Designing a nanobody against a PqqD family chaperone

The target is the lasso peptide biosynthesis PqqD family chaperone of Clostridium butyricum.

Target sequence: MNNKKTKINLTLDCEVIRNLEIDDTNIDGETVMMDIENGEYYALNEVGTRVWELTKEKITINNIISILLNEYDVNADQCRESILNFIERLYYDDLIKIA

Starting nanobody, numbered sequentially rather than by an antibody scheme: QVQLQESGGGLVQAGGSLRLSCAASERTFSDYIMGWFRQGPGKEREFAAAIGDRGSIKYYADSVKGRFTISRDNDKNTVYLQMNSLKPDDTAVYYCAASLDFIVSEDGRESDFDYWGQGTQVTVSS

Predicted structure:
Amino acid sequence: MNNKKTKINLTLDCEVIRNLEIDDTNIDGETVMMDIENGEYYALNEVGTRVWELTKEKITINNIISILLNEYDVNADQCRESILNFIERLYYDDLIKIA
Amino acid sequence: QVQLQESGGGLVQAGGSLRLSCAASERTFSDYIMGWFRQGPGKEREFAAAIGDRGSIKYYADSVKGRFTISRDNDKNTVYLQMNSLKPDDTAVYYCAASLDFIVSEDGRESDFDYWGQGTQVTVSS
Repeated sequence: MNNKKTKINLTLDCEVIRNLEIDDTNIDGETVMMDIENGEYYALNEVGTRVWELTKEKITINNIISILLNEYDVNADQCRESILNFIERLYYDDLIKIA
Repeated sequence: QVQLQESGGGLVQAGGSLRLSCAASERTFSDYIMGWFRQGPGKEREFAAAIGDRGSIKYYADSVKGRFTISRDNDKNTVYLQMNSLKPDDTAVYYCAASLDFIVSEDGRESDFDYWGQGTQVTVSS
């Protein structure tokens, strides 16, 4: 579906913002994102929901990681790896923009 | 690092029921989005069901809707697949899967899931 996306090499200095054309809703504490144009629906877990909230406005990946390290008891290297992978996934599905 | 172990597979006659369980060895950030996939003889592995981290959002493949129910018990780090009205076409190795990417699509892409169990065989005889 997103065949024209360029291979991305994300760094901690990259600024990201969620795709504001994607609608979302909360169902019993779980976030559902709706790409109505393409008929795609996604569910986020707790951490994904938090990142989705943080990317409502432009933010660096490093700042996302810093916030999550203060909110969760998680190893810094593990958090960095997880968040970079997650942002990359969102980019290829056009759920997030690189600013 | 996360290990997933399925159980509950076996031989059952058409029309019967089975309940699969999948226990996760640990949790890292938060509860995982979990799923079940299956691979029948000579077929590609296909999505069966997925469940959100709190169990409120559930997605099913069309082929199993109405017959299979996914559920979870987060206190036990365990997800379940209740399979009713089984048909011979449900014969497959059933795999439990966990997403580390905090996200799952409704159509159940394999690329959404990072950790996989070794699978449990379900055989439905006519």

Every structure here is a prediction, and every binding outcome is inferred from those structures rather than measured.

Will the target be bound less tightly after D53P and D101K in the starting nanobody, our baseline? Yes, much less tightly, by prediction. Asp53 in CDR2 packs against the target's Asn45 and hydrogen-bonds to its Glu46 backbone, whereas proline only rests against the target's Glu30. Position 101 in CDR3 makes little contact either way. The binder's Phe29 also loses the target's Val47, Tyr72 and Val74, so the damage may extend to CDR1.

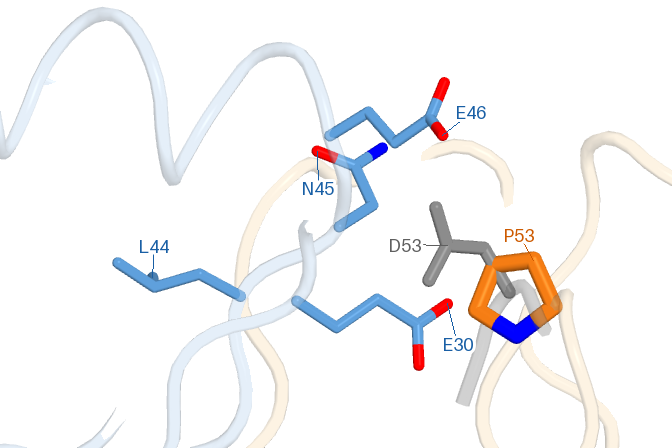
D53P beside Glu30, Asn45 and Glu46, with the old side chain gray, the new one orange and target residues blue. Here and below, any dashes link polar atoms that lie close in one sampled model; the text goes by what most predictions agree on, which may be fewer bonds.

Suppose we swap in Y59N and F102L. Is that an upgrade? No, a large predicted downgrade. Tyr59 leans on the target's Ala43, while the shorter asparagine finds no steady partner. In CDR3, Leu102 keeps phenylalanine's backbone hydrogen bond to the target's Asn45 and its packing on Val47, Gly48 and Phe86, but misses Ser82. Losing either ring could be costly.

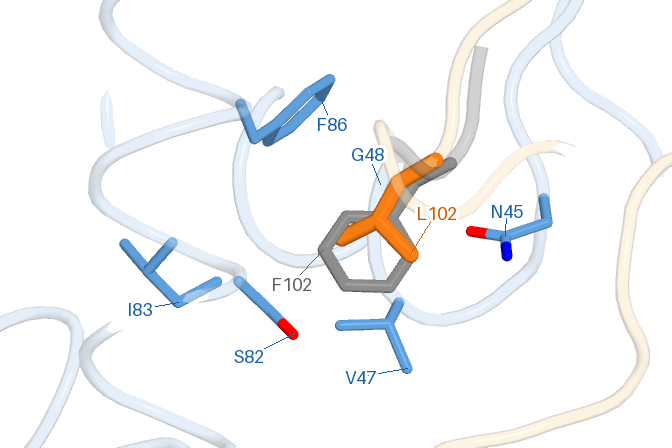
F102L among the target's Asn45, Val47, Ser82 and Phe86.

Is the variant with D31T and D112N a stronger or weaker binder than the baseline? A much weaker one, in the model. Thr31 preserves CDR1's backbone hydrogen bond to the target's Asn45, but neutral Asn112 gives up a salt bridge to the target's Arg89. The binder's Asp114 takes over that pairing, evidently without rescuing the variant, and its Ile103 stops packing on Arg89.

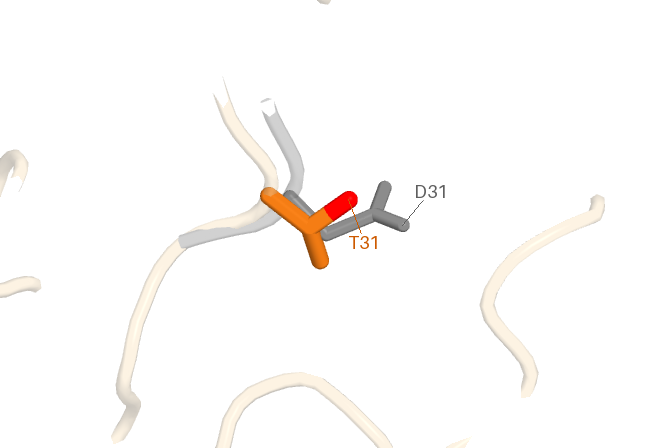
D31T, with no target residue near enough to draw.

Should D31K with S105W count as a downgrade? Yes, a large computed downgrade. Lys31 loses the backbone hydrogen bond to the target's Asn45. Where Ser105 touches just the target's Tyr42, tryptophan also reaches Met1, Arg89 and Asp93. That wider coverage may not repay the lost bond, or another lost between the binder's Ile57 and the target's Glu30.

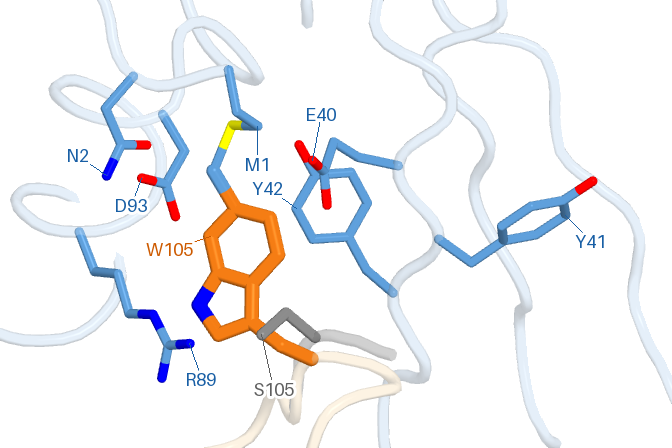
S105W near the target's Met1, Tyr42, Arg89 and Asp93.

Does the hold on the target loosen after I103W and V104F? Yes, it is predicted to loosen. Ile103 sits against the target's Tyr42, Leu44, Phe86 and Arg89, and tryptophan extends to Met33, Leu90, Asp93 and Leu95. Phe104 keeps its backbone bond to the target's Ala43 and adds packing there. But the binder's Ile33, Ile57 and Tyr59 each lose a contact, suggesting that the bulk displaces its neighbors.

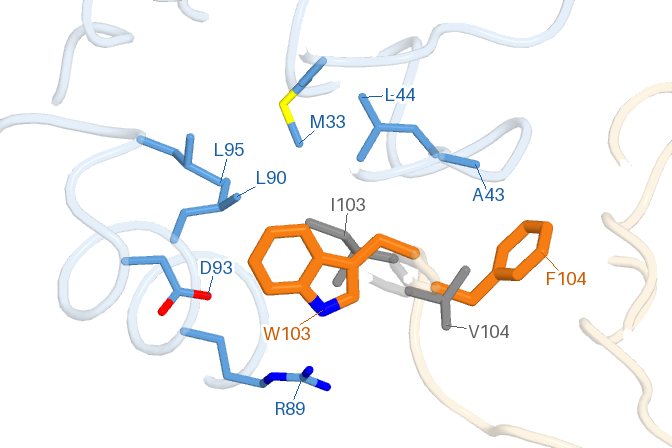
I103W and V104F with the target's Met33, Ala43, Leu44, Arg89 and Leu95.

Would swapping in S56D and V104I improve binding? No, the prediction is a downgrade. Ile104 makes the same backbone bond to the target's Ala43 as valine. Asp56 keeps serine's backbone bond to the target's Glu30, but places a negative charge beside both Glu30 and Asp28. Repulsion is the likeliest explanation.

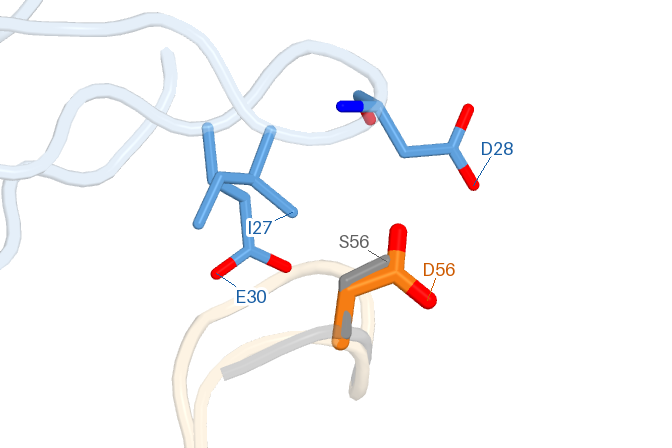
S56D beside the target's Ile27, Asp28 and Glu30.

Which describes the variant with D53Y and F102L, stronger or weaker? Weaker, as modelled. Tyr53 removes a like charge near the target's Glu30 and packs broadly, but forfeits the hydrogen bond to the Glu46 backbone. Leu102 this time loses its backbone bond to the target's Asn45 and moves toward Tyr42 and Leu44, while the binder's Phe29 leaves much of its hydrophobic patch. The nanobody appears to settle differently.

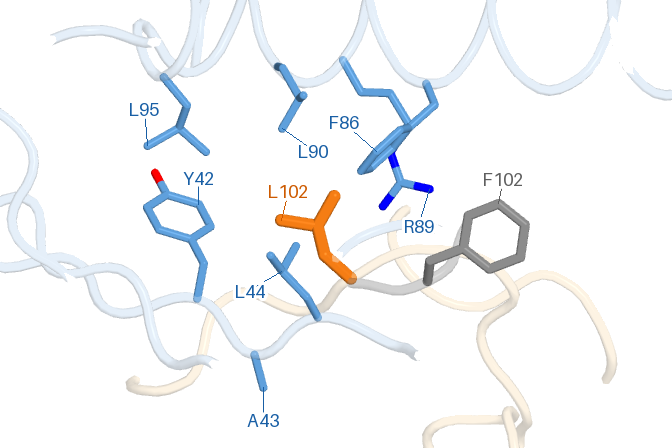
F102L near the target's Tyr42, Leu44 and Phe86, with the old binder laid onto the new pose.

Is I33Y with R54V a step down from the baseline? Yes, a large predicted one. Tyr33 in CDR1 adds the target's Ala43 to isoleucine's contacts with Leu44 and Asn45, but the binder's Tyr59 loses Ala43, perhaps through crowding. Val54 still touches the target's Glu30, yet lacks arginine's backbone bond to it and its packing on Gly29.

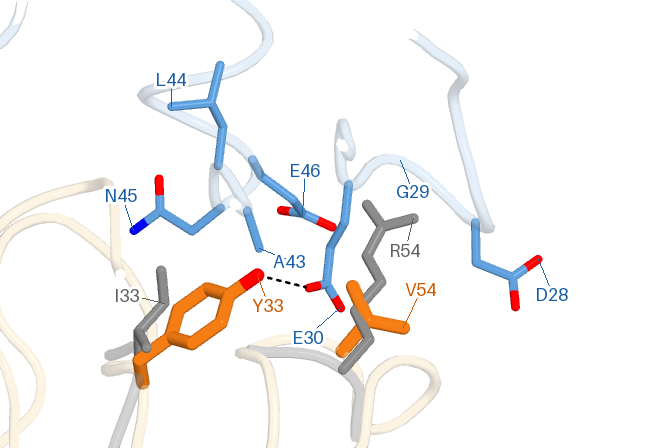
I33Y and R54V with the target's Gly29, Glu30, Ala43, Leu44 and Asn45.

Will binding be less tight after D53F and S105A? Yes, less tight, according to the model. Ala105 touches the target's Tyr42 just as serine does. Phe53 packs on the target's Glu30, Asn45 and Glu46 and gains a backbone bond to Glu30, but loses the bond to Glu46. Proline and tyrosine lose it too, so it may be worth aspartate's awkward charge.

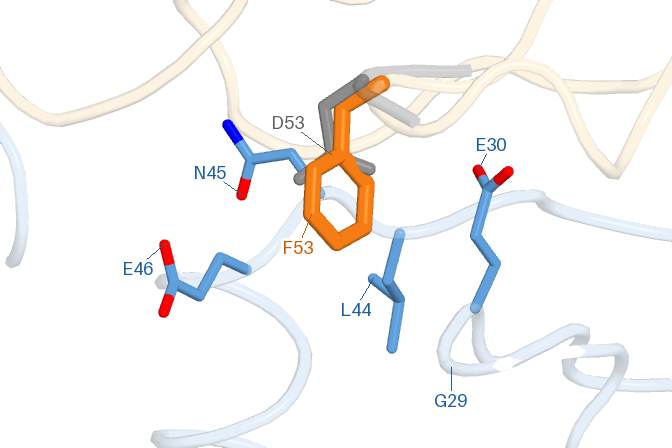
D53F beside the target's Glu30, Asn45 and Glu46.

Suppose we try F102L with D112E. Does binding improve? No, it is expected to decline. Glu112 retains the salt bridge to the target's Arg89 and adds packing, while Leu102 again falls short of the target's Ser82. Leucine has now fared poorly with different partners, which suggests, without isolating the effect, that this helical surface prefers the larger ring.

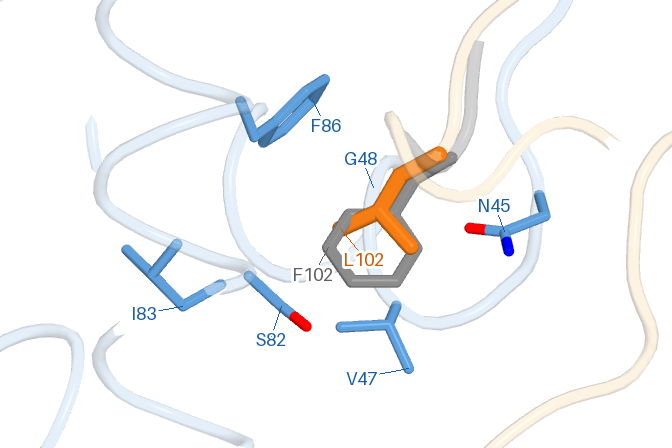
F102L against the target's Val47, Gly48, Ser82 and Phe86.

Do S56G and S105G make a stronger binder or a weaker one? A far weaker one, by prediction. Gly56 keeps the backbone bond to the target's Glu30 but no longer packs against it, and Gly105 only grazes the target's Tyr42. Glycine also frees the backbone, which may make both loops costlier to hold in place.

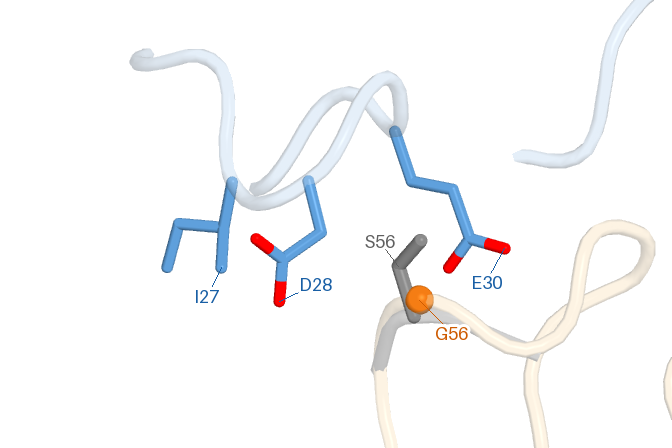
S56G near the target's Ile27, Asp28 and Glu30.

Should we consider R54L with D101N a downgrade? No, a predicted upgrade, and both replacements enter the baseline. Leu54 keeps arginine's packing on the target's Gly29 and Glu30 and the backbone bond to Glu30, which valine fails to preserve in full. Asn101, like aspartate, only brushes the target. These contacts do not explain the gain, though they suggest that position 54 needs no positive charge.

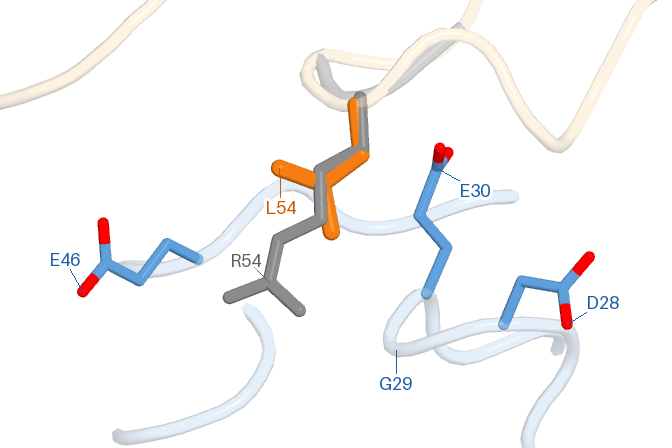
R54L beside the target's Asp28, Gly29 and Glu30.

Is the target held less tightly after S30P and I103V? Yes, far less tightly, as computed. Val103 touches the same target residues as isoleucine. Pro30 exchanges serine's hydrogen bond to the target's Asn45 for packing on Asn45 and Val47, and the binder's Asp31 loses its bond to Asn45 as well. Proline's rigid ring may be distorting CDR1.

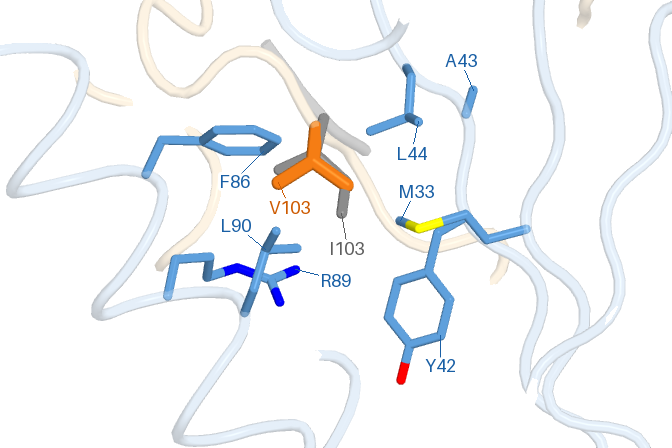
I103V among the target's Tyr42, Leu44, Phe86 and Arg89.

Would S30G with R109T be an upgrade? No, a modelled downgrade, and neither new residue keeps a steady contact. Gly30 has no hydroxyl to offer the target's Asn45. Thr109 escapes arginine's like-charge encounter with the target's Arg89 but surrenders the salt bridge to Asp93, apparently a poor trade.

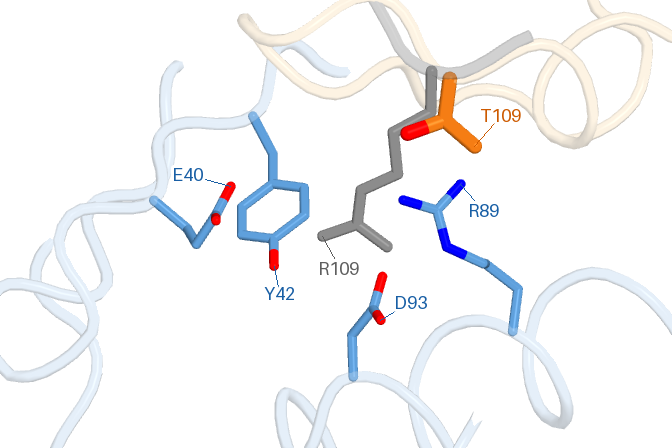
R109T near the target's Glu40, Arg89 and Asp93.

Is the variant with I57V and D107R stronger or weaker than the baseline? Stronger, by prediction, so both replacements carry forward. Val57 retains isoleucine's packing on the target's Ile27, Glu30, Val32 and Ala43 and adds a backbone bond to Glu30. Asp107 sits near the target's like-charged Glu40, whereas arginine forms a salt bridge with it and hydrogen-bonds to the Asn38 backbone. Turning repulsion into attraction plausibly helps, though valine may contribute.

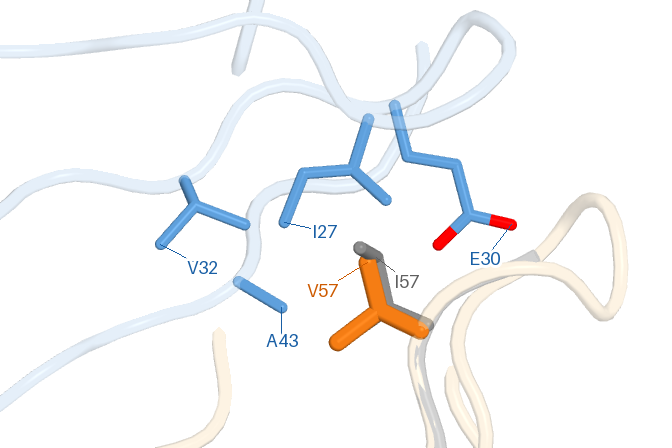
I57V among the target's Ile27, Glu30, Val32 and Ala43.

Does L54R with R107N amount to a downgrade? Yes, a predicted downgrade. The restored Arg54 adds a hydrogen bond to the target's Asp28 backbone, but Asn107 loses both the Glu40 salt bridge and the Asn38 bond. The binder's Ser105 and Glu106 each drop a hydrogen bond too, so Arg107 may help organize this stretch of CDR3.

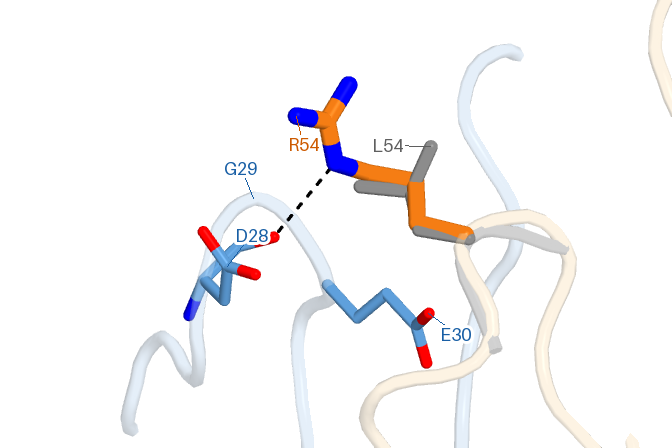
L54R beside the target's Asp28, Gly29 and Glu30.

Will the target be bound less tightly after L100S and D114N? No, more tightly, the model says, and both join the baseline. Neither CDR3 position steadily touches the target before or after, so contacts offer no explanation. An indirect effect on loop shape or overall charge is possible.

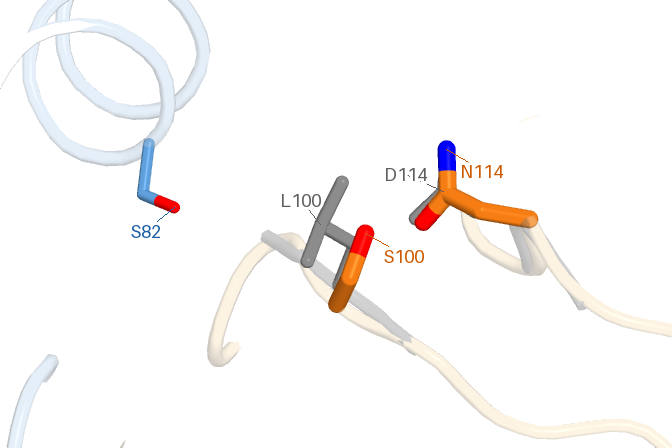
L100S and D114N with the target's Ser82.

Suppose we introduce G52K and S56G. Is that an improvement? No, a large predicted downgrade. In the baseline, Gly52 lies just within reach of the target's Glu30, and Ser56 hydrogen-bonds with both Asp28 and Glu30. The variant cannot be placed reliably, so its contacts are unknown, and crowding by lysine is only a guess.

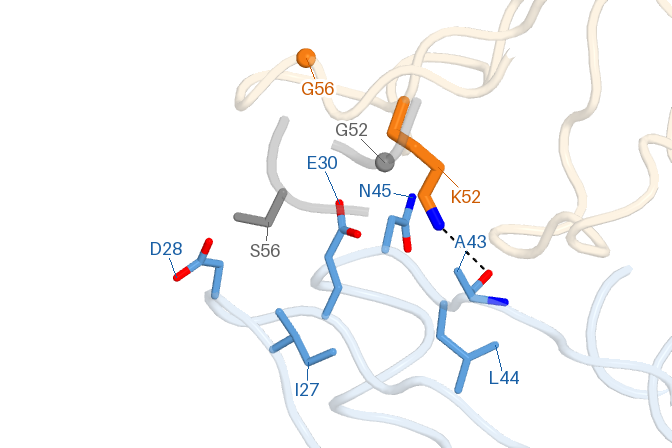
G52K and S56G with the target's Asp28, Glu30, Ala43 and Asn45.

Do G52D and S56A give a stronger or a weaker binder? A much weaker one, as computed. Asp52 brings a negative charge close to the target's Glu30, and Ala56 merely packs on the target's Asp28, losing serine's hydrogen bonds. Since both charges fare poorly at position 52, room may matter there, although Ser56 changes in both variants.

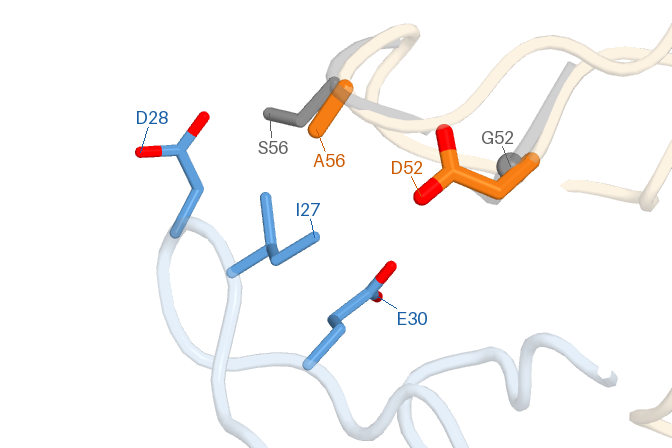
G52D and S56A near the target's Ile27, Asp28 and Glu30.

The best design overall carries R54L, I57V, L100S, D101N, D107R and D114N. It is predicted to bind far better than the start, with a confidently modelled interface.

Final sequence: QVQLQESGGGLVQAGGSLRLSCAASERTFSDYIMGWFRQGPGKEREFAAAIGDLGSVKYYADSVKGRFTISRDNDKNTVYLQMNSLKPDDTAVYYCAASSNFIVSERGRESDFNYWGQGTQVTVSS

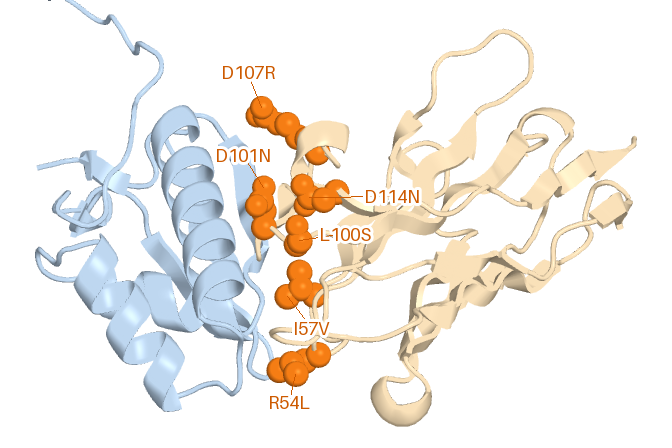
The final complex, with the target pale blue, the binder pale orange and side chains that differ from the start as orange spheres.

So what does this target want? Because the replacements come in pairs, preferences at single positions remain inferences. The predictions favor a CDR3 whose backbone, at Phe102, Val104 and Glu106, pairs with the target's Asn45, Ala43 and Tyr41. They favor an aromatic ring at 102 and a medium-sized hydrophobic side chain at 103, both against the target's Phe86, with Phe29 covering its Val47, Tyr72 and Val74. Charges do best when matched: the binder's Arg107 to Glu40, Arg109 to Asp93 and Asp112 to Arg89.

Around the target's Asn45 and Glu46, the predictions favor the hydrogen bonds of the binder's Ser30, Asp31 and Asp53. Along its acidic stretch from Asp28 to Glu30, they favor a CDR2 with glycine at 52, leucine at 54, serine at 56 and valine at 57, with Tyr59 resting on the target's Ala43. They disfavor new negative charges beside that stretch, proline or glycine in place of hydrogen-bonding side chains, and bulky rings that gain contacts at their neighbors' expense.